Mutating a minibinder against Nonomuraea profilin

The target is profilin from Nonomuraea: MDVLQHCVDYDVIGSGKFSSAAVIGLDGELLAASEGYAPSPQERHAIVDGFEDLSRVEAAGLKLCGQKFFFISFTGRSLYLKRGPDGAIVVKIKRSIIVAQYVAPIQAPEAGPILESIADELISAGY

The starting minibinder: SLSPEELEEMVEAYIDAVEEFIANGMGEEARRILRRLLIVAYNNGIMRGLIEAIEERIRRARGRRRERALRARRIALEVVEEMRRRAQ

Modelled complex:
Amino acid sequence: MDVLQHCVDYDVIGSGKFSSAAVIGLDGELLAASEGYAPSPQERHAIVDGFEDLSRVEAAGLKLCGQKFFFISFTGRSLYLKRGPDGAIVVKIKRSIIVAQYVAPIQAPEAGPILESIADELISAGY
Amino acid sequence: SLSPEELEEMVEAYIDAVEEFIANGMGEEARRILRRLLIVAYNNGIMRGLIEAIEERIRRARGRRRERALRARRIALEVVEEMRRRAQ
């Protein structure tokens, strides 16, 4: 199990606060993903492009596994999106992007700091 | 562009997010989210609908949930006034 797959399975999913997670490369490659979670190539490229031109994400949100999430906020390196009571957080780090989804009753103020801490750990490990 | 139904869904998602951040003591983040919502509402001609959505949340809410909804309205009013000052 590589570092990114371990991070997805044990750090992100293992926190108990996220229902699905993936790590994608800056070229849109799927590098790691939790069981059963696979955003399409088109969806992954929209994420990468969103960090290059946020206006499209602000206007249209993102699709993740066929479901539309509305843009809520972008702070520092992190996109916050919502779909009804559920949400997604997308964090761009040095060489990759972390995508994580959470469902009610988990909320962004709880989920966000967890993912930011994991992102810092990945950066320290050279990702 | 978003359909009227999609705009309504977006407004509800934004208000949910604002109240979540308020409930967690993150007022500055809630304010940033509300500011963006107000700008989007203005640009799409749905300011009245946004105000009505906030008022409906206050009418339906009780206890702490109502307190959060009232605070969201207070923040929204403050942001609108700030936007008006900057336009002068």

Everything said here about structures and binding comes from computational prediction, and none of it has been measured.

1. Next to the starting design, the F21→Y mutant is predicted to bind profilin better. On the binder's first helix, F21 lies against target A108 and P109, whereas the tyrosine keeps only P109. Both rings suit a proline surface, and the added hydroxyl shows no hydrogen bond to the target, so the contacts don't explain the gain. This mutant becomes the working design.

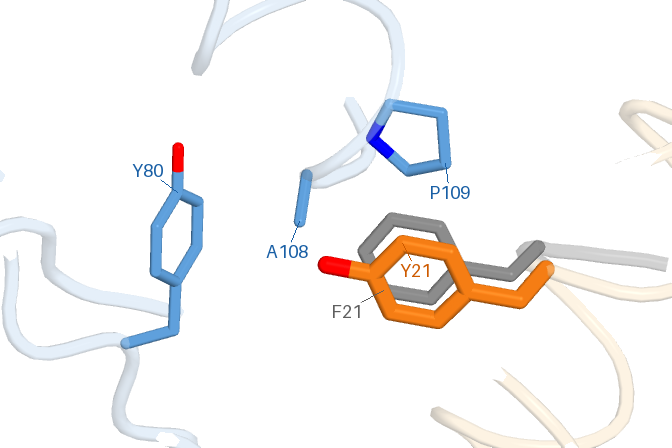
F21→Y near target Y80, A108 and P109, with the old side chain gray, the new one orange and target residues blue. Dashes in these pictures mark polar contacts in a single prediction; some don't hold up in repeat predictions, and the text doesn't count them.

2. With E20→Q and R36→F, predicted affinity falls sharply. In helix 1, glutamine still touches target Q107 but lacks the charge for E20's salt bridge to target K82. In helix 2, phenylalanine stays against target E58 and F71 but cannot donate arginine's hydrogen bond to the E58 backbone. Binder D16 picks up a salt bridge to K82, apparently without making up the difference. Either mutation could be responsible, and neither is kept.

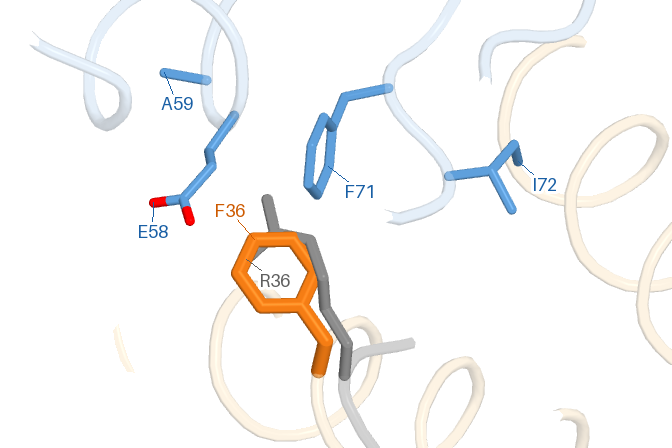
R36→F beside target E58, A59, F71 and I72.

3. The binder bearing D16→Q and Y21→F is predicted to perform far below the working design. D16, in helix 1, only grazes target K82 and G84, while the longer glutamine rests against K82 and P85. Position 21 keeps target P109, but binder R36 loses its hold on target E58. Undoing the tyrosine plausibly accounts for some of the drop, though glutamine's share is unknown. Both mutations are dropped.

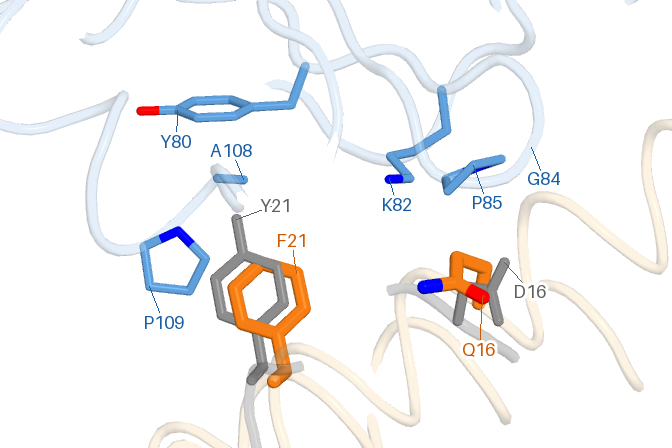
Y21→F and D16→Q with target Y80, K82, G84, P85, A108 and P109.

4. Compared with the working design, the M10→R mutant is modelled to bind far worse. Both side chains reach target F70 from helix 1, and arginine adds a hydrogen bond to the backbone of target A59. However, it also brings a positive charge close to target K68, while binder L2 loses F70 and binder R36 loses its hydrogen bond. Repulsion and those losses probably outweigh the new bond, and M10 stays.

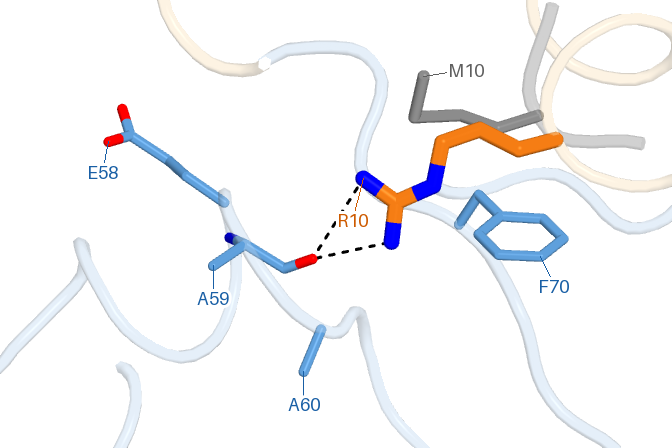
M10→R among target E58, A59, A60 and F70.

5. If M26→Y and I33→T are made together, affinity is expected to decrease. The tyrosine, in a binder loop, touches target P109 as methionine does. In helix 2, I33 sits against target I72, which the smaller, more polar threonine hardly reaches. That weakened hydrophobic contact is the likelier cause, although the pair is not separated. Binder A13 gains contact with target K82 and binder N24 a hydrogen bond to target Q107, but the working design remains ahead.

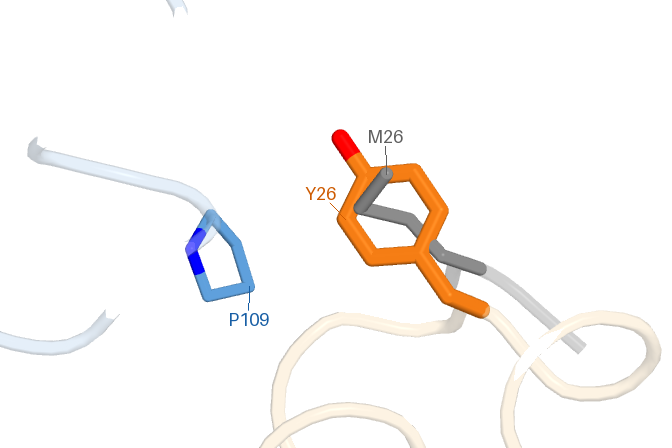
M26→Y next to target P109.

6. The binder carrying E6→W and E20→K falls far short of the working design in the predictions. These helix 1 glutamates form salt bridges with target K68 and K82, respectively. The mutant cannot be placed reliably on the target, so its contacts are unknown. Removing both acids and putting a positive charge near K82 is a reasonable explanation. Neither mutation goes forward.

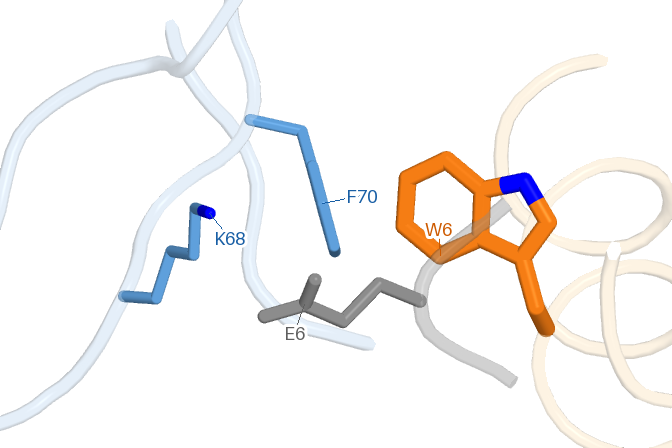
E6→W near target K68 and F70, with the mutant laid onto the working design's pose.

7. Next to the working design, the mutant with D16→N and V40→I is predicted to bind better. Where aspartate only skims target K82 and G84, asparagine hydrogen-bonds to the G84 backbone. Its amide can donate a hydrogen bond, which a charged carboxylate cannot. Binder A13 and A17 also settle against K82, and binder N24 bonds to target Q107. Position 40, in helix 2, has no lasting target contact either way, so N16 is the more obvious contributor, though an indirect effect of I40 is possible. Both join Y21 in the working design.

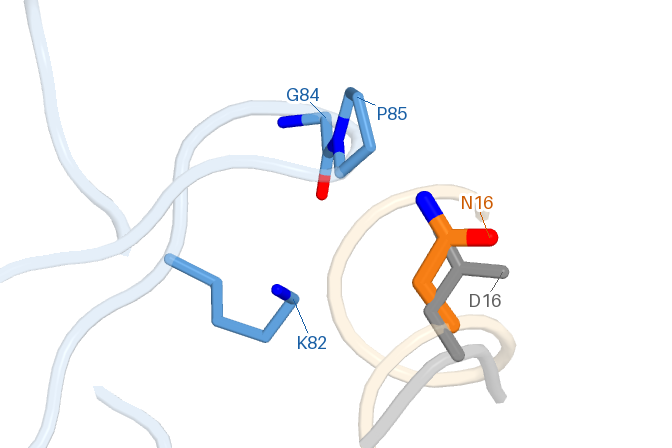
D16→N beside target K82, G84 and P85.

8. With M10→L and N24→H, computed affinity stays about where it is. Leucine takes over methionine's contact with target F70, a conservative exchange of nonpolar side chains. Late in helix 1, histidine keeps target P109 and leans against Q107 in place of asparagine's hydrogen bond. The same surfaces remain covered, which may explain the tie. The working design is unchanged.

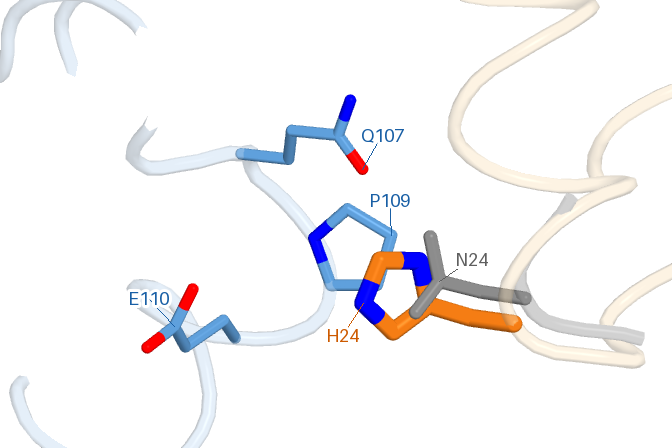
N24→H with target Q107, P109 and E110.

9. The binder bearing E6→D, N16→D, I33→N and M47→L is predicted to underperform the working design badly. No dependable binding arrangement emerges, leaving only the old contacts as clues. The mutations shorten the acid that reaches target K68, remove the amide bonded to target G84, and put a polar group where isoleucine meets target I72. M47, in helix 3, has no regular target contact to lose. The damage can't be apportioned, and all four are discarded.

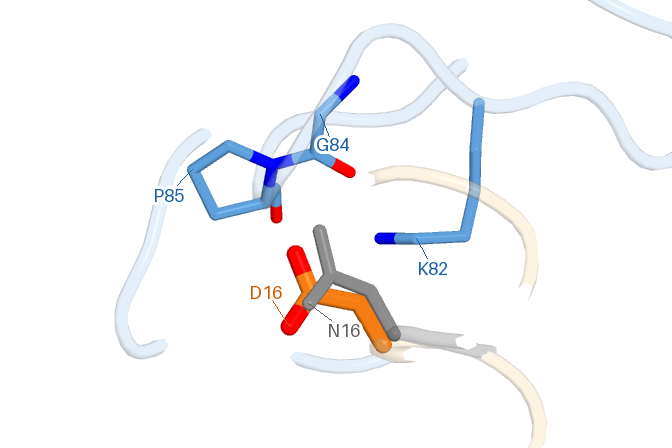
N16→D near target K82, G84 and P85.

10. Against the working design, the mutant with L2→R and E20→Y is modelled to bind much worse. Near the binder's N terminus, arginine trades leucine's contact with target F70 for a hydrogen bond to the target A59 backbone. Y20 lies against target Q107 and P109 but forfeits the K82 salt bridge. Binder N16 switches its hydrogen bond from target G84 to K82, and binder A17 loses target I72 and K82. The new contacts seem a poor exchange for the charge pair and nonpolar packing, and the mutant is set aside.

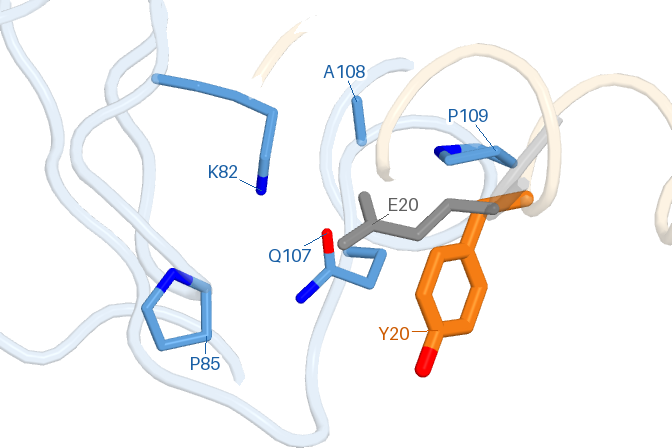
E20→Y among target K82, P85, Q107, A108 and P109.

11. Given E9→I and M10→S, affinity is expected to drop steeply. Both helix 1 positions still touch target F70, but serine offers the ring much less nonpolar surface than methionine. Binder Y14 no longer nestles against target F71, nor binder A17 against target K82, while binder L2 and E6 gain contacts. This may reflect a less favorable seating of the helix, caused by either mutation or both. Neither is retained.

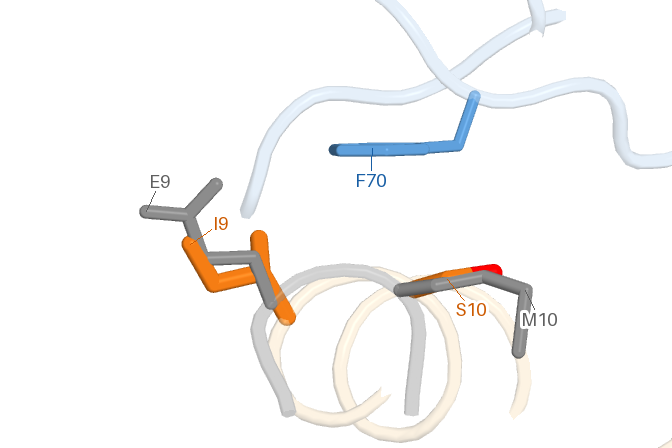
E9→I and M10→S beside target F70.

12. The binder with E9→P and R36→H performs much like the working design in the predictions. Proline keeps the contact with target F70, while histidine loses the backbone hydrogen bond to target E58 and only brushes E58 and F71. Binder E6 also loses its salt bridge, and binder Y14 its grip on F71. New contacts may compensate: binder E20 bonds to the target A108 backbone, and binder N16 and I33 rest against target G84 and S73, respectively. The tie is surprising, since proline usually strains a helix. The working design stays as it is.

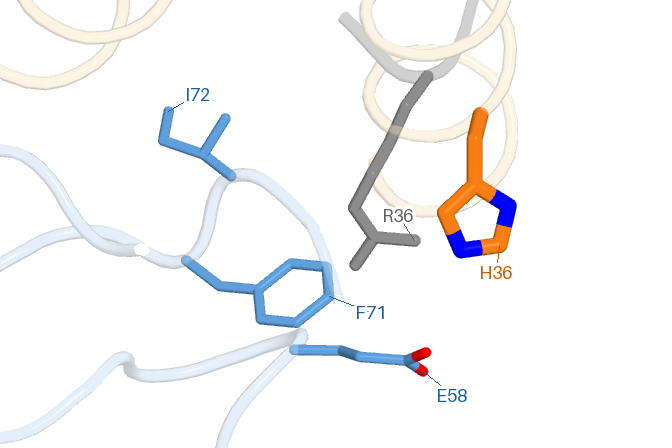
R36→H with target E58, F71 and I72.

13. Relative to the working design, the mutant combining A13→V, N24→S, R36→H and L38→F is predicted to bind worse. In helix 1, valine extends alanine's contact with target K82 to F70 and G84. S24 keeps target P109 and H36 keeps target F71, but their predecessors' hydrogen bonds are gone, as is the one from binder N16 to G84. Position 38, in helix 2, makes no consistent target contact. The lost bonds may outweigh the added packing, and none of the four is kept.

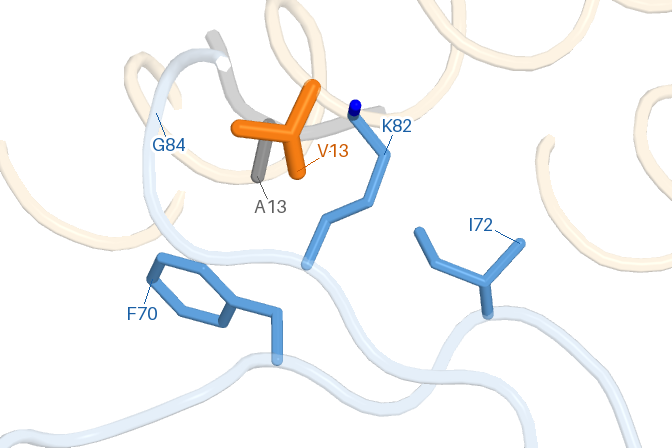
A13→V among target F70, I72, K82 and G84.

14. With N24→H alone, predicted affinity is essentially unchanged. Here histidine preserves both the hydrogen bond to target Q107 and the contact with P109, and also lies against Q107. Binder E20 and Y21 pick up target A108, while binder A17 loses target K82. Histidine looks like an even substitute for asparagine, and the working design keeps N24.

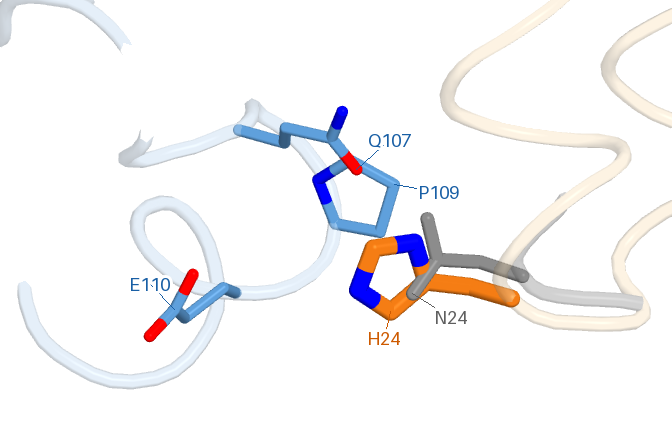
N24→H beside target Q107, P109 and E110.

15. The binder bearing A13→G and E20→Y is computed to do far worse than the working design. Both original residues contact target K82, and E20 also touches target Q107. The mutant has no trustworthy placement from which to read new contacts. Glycine removes a methyl group and tends to loosen helices, while tyrosine cannot replace the salt bridge, so either could hurt. Both are left behind.

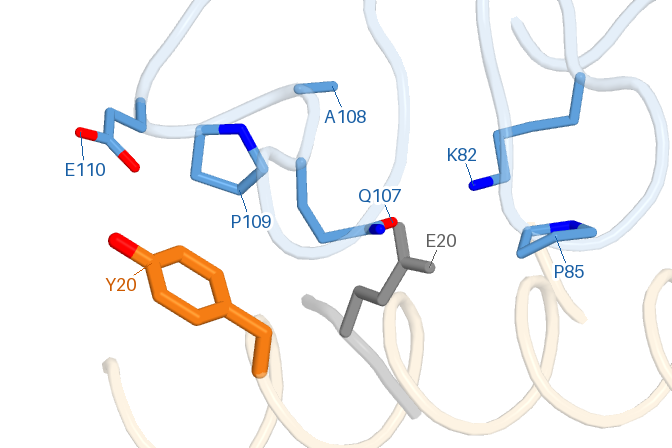
E20→Y near target K82, P85 and Q107 through E110.

16. Next to the working design, the mutant with L2→E, E9→N, A17→L and R36→Y is predicted to bind far worse. Beforehand, binder L2 and E9 touch target F70, A17 fits against target I72 and K82, and R36 engages target E58 and F71. The mutant's position on the target is too uncertain to interpret. Leucine might crowd the space that alanine fills, but with four changes that is only a guess. None is adopted.

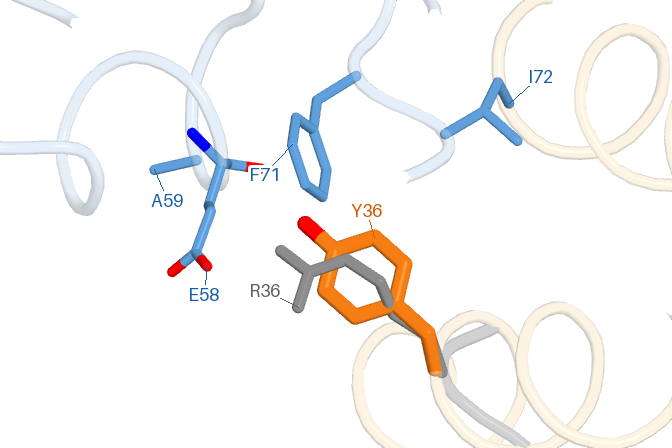
R36→Y near target E58, A59, F71 and I72, with the mutant laid onto the working design's pose.

17. With M10→L, N24→H, M26→Q and R86→E together, affinity is expected to increase. L10 keeps target F70, and H24 keeps target P109 and the Q107 hydrogen bond. Q26 largely withdraws from P109, while binder E20 gains P109 and a hydrogen bond to the target A108 backbone, and binder Y21 gains A108. Position 86, in helix 4, has no stable target contact before or after. Since the first two mutations tie in mutant 8, the gain probably involves Q26, E86 or their combination with the others. All four are carried forward.

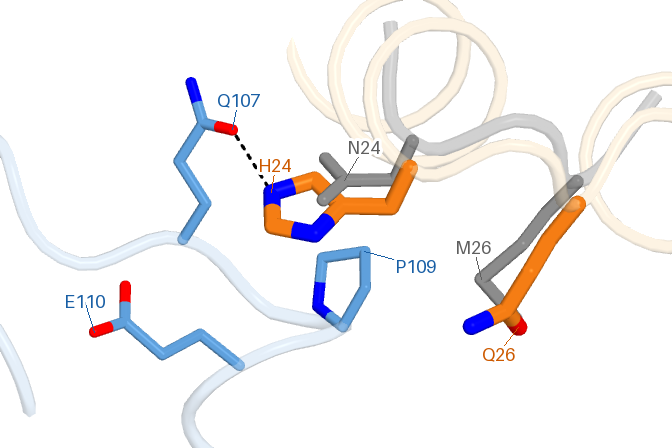
N24→H and M26→Q with target Q107, P109 and E110.

Mutant 17 is the best design overall. It carries M10→L, D16→N, F21→Y, N24→H, M26→Q, V40→I and R86→E, has a confidently modelled interface, and is predicted to bind far better than the start.

Its sequence: SLSPEELEELVEAYINAVEEYIAHGQGEEARRILRRLLIIAYNNGIMRGLIEAIEERIRRARGRRRERALRARRIALEVVEEMRREAQ

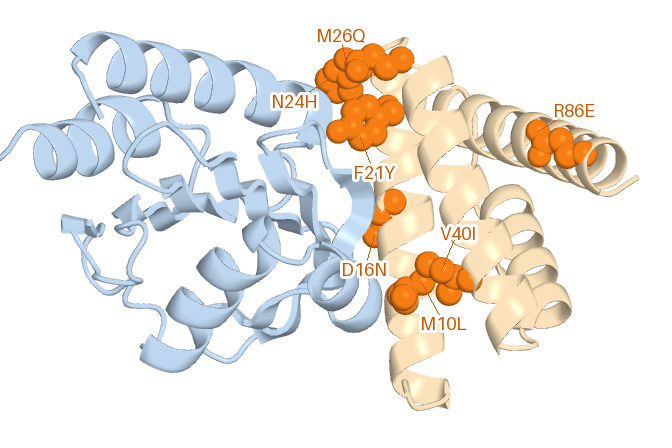
The final complex, with profilin pale blue, the binder pale orange and side chains that differ from the start as orange spheres.

The predictions favor a binder whose first helix covers the target's strand residues F70, F71 and I72 with mostly nonpolar surface. Binder E9, L10 and A13 meet F70, with either leucine or methionine suitable at position 10. Binder Y14 lies against F71 and I72 and hydrogen-bonds to the F71 backbone, though it is never mutated. A small A17 and a hydrophobic I33 complete the cover over I72.

Around that patch, the favored binder residues are an acid at 20 for target K82, asparagine at 16 for the target G84 backbone, tyrosine at 21 against target A108 and P109, and asparagine or histidine at 24 for target Q107. Only the tyrosine's benefit is isolated by a single mutation. Every mutant replacing E20 is predicted to be far worse, although each carries a second change. The salt bridge from binder E6 to target K68 and the hydrogen bond from binder R36 look more negotiable: mutant 12 ties without either, and in the final design R36 contacts only target F71.

The predictions argue against positive charge near target K68, and probably near K82. More tentatively, because the evidence comes from combined mutations, they disfavor small polar residues at binder positions 10 and 33, glycine at 13 and extra bulk at 17.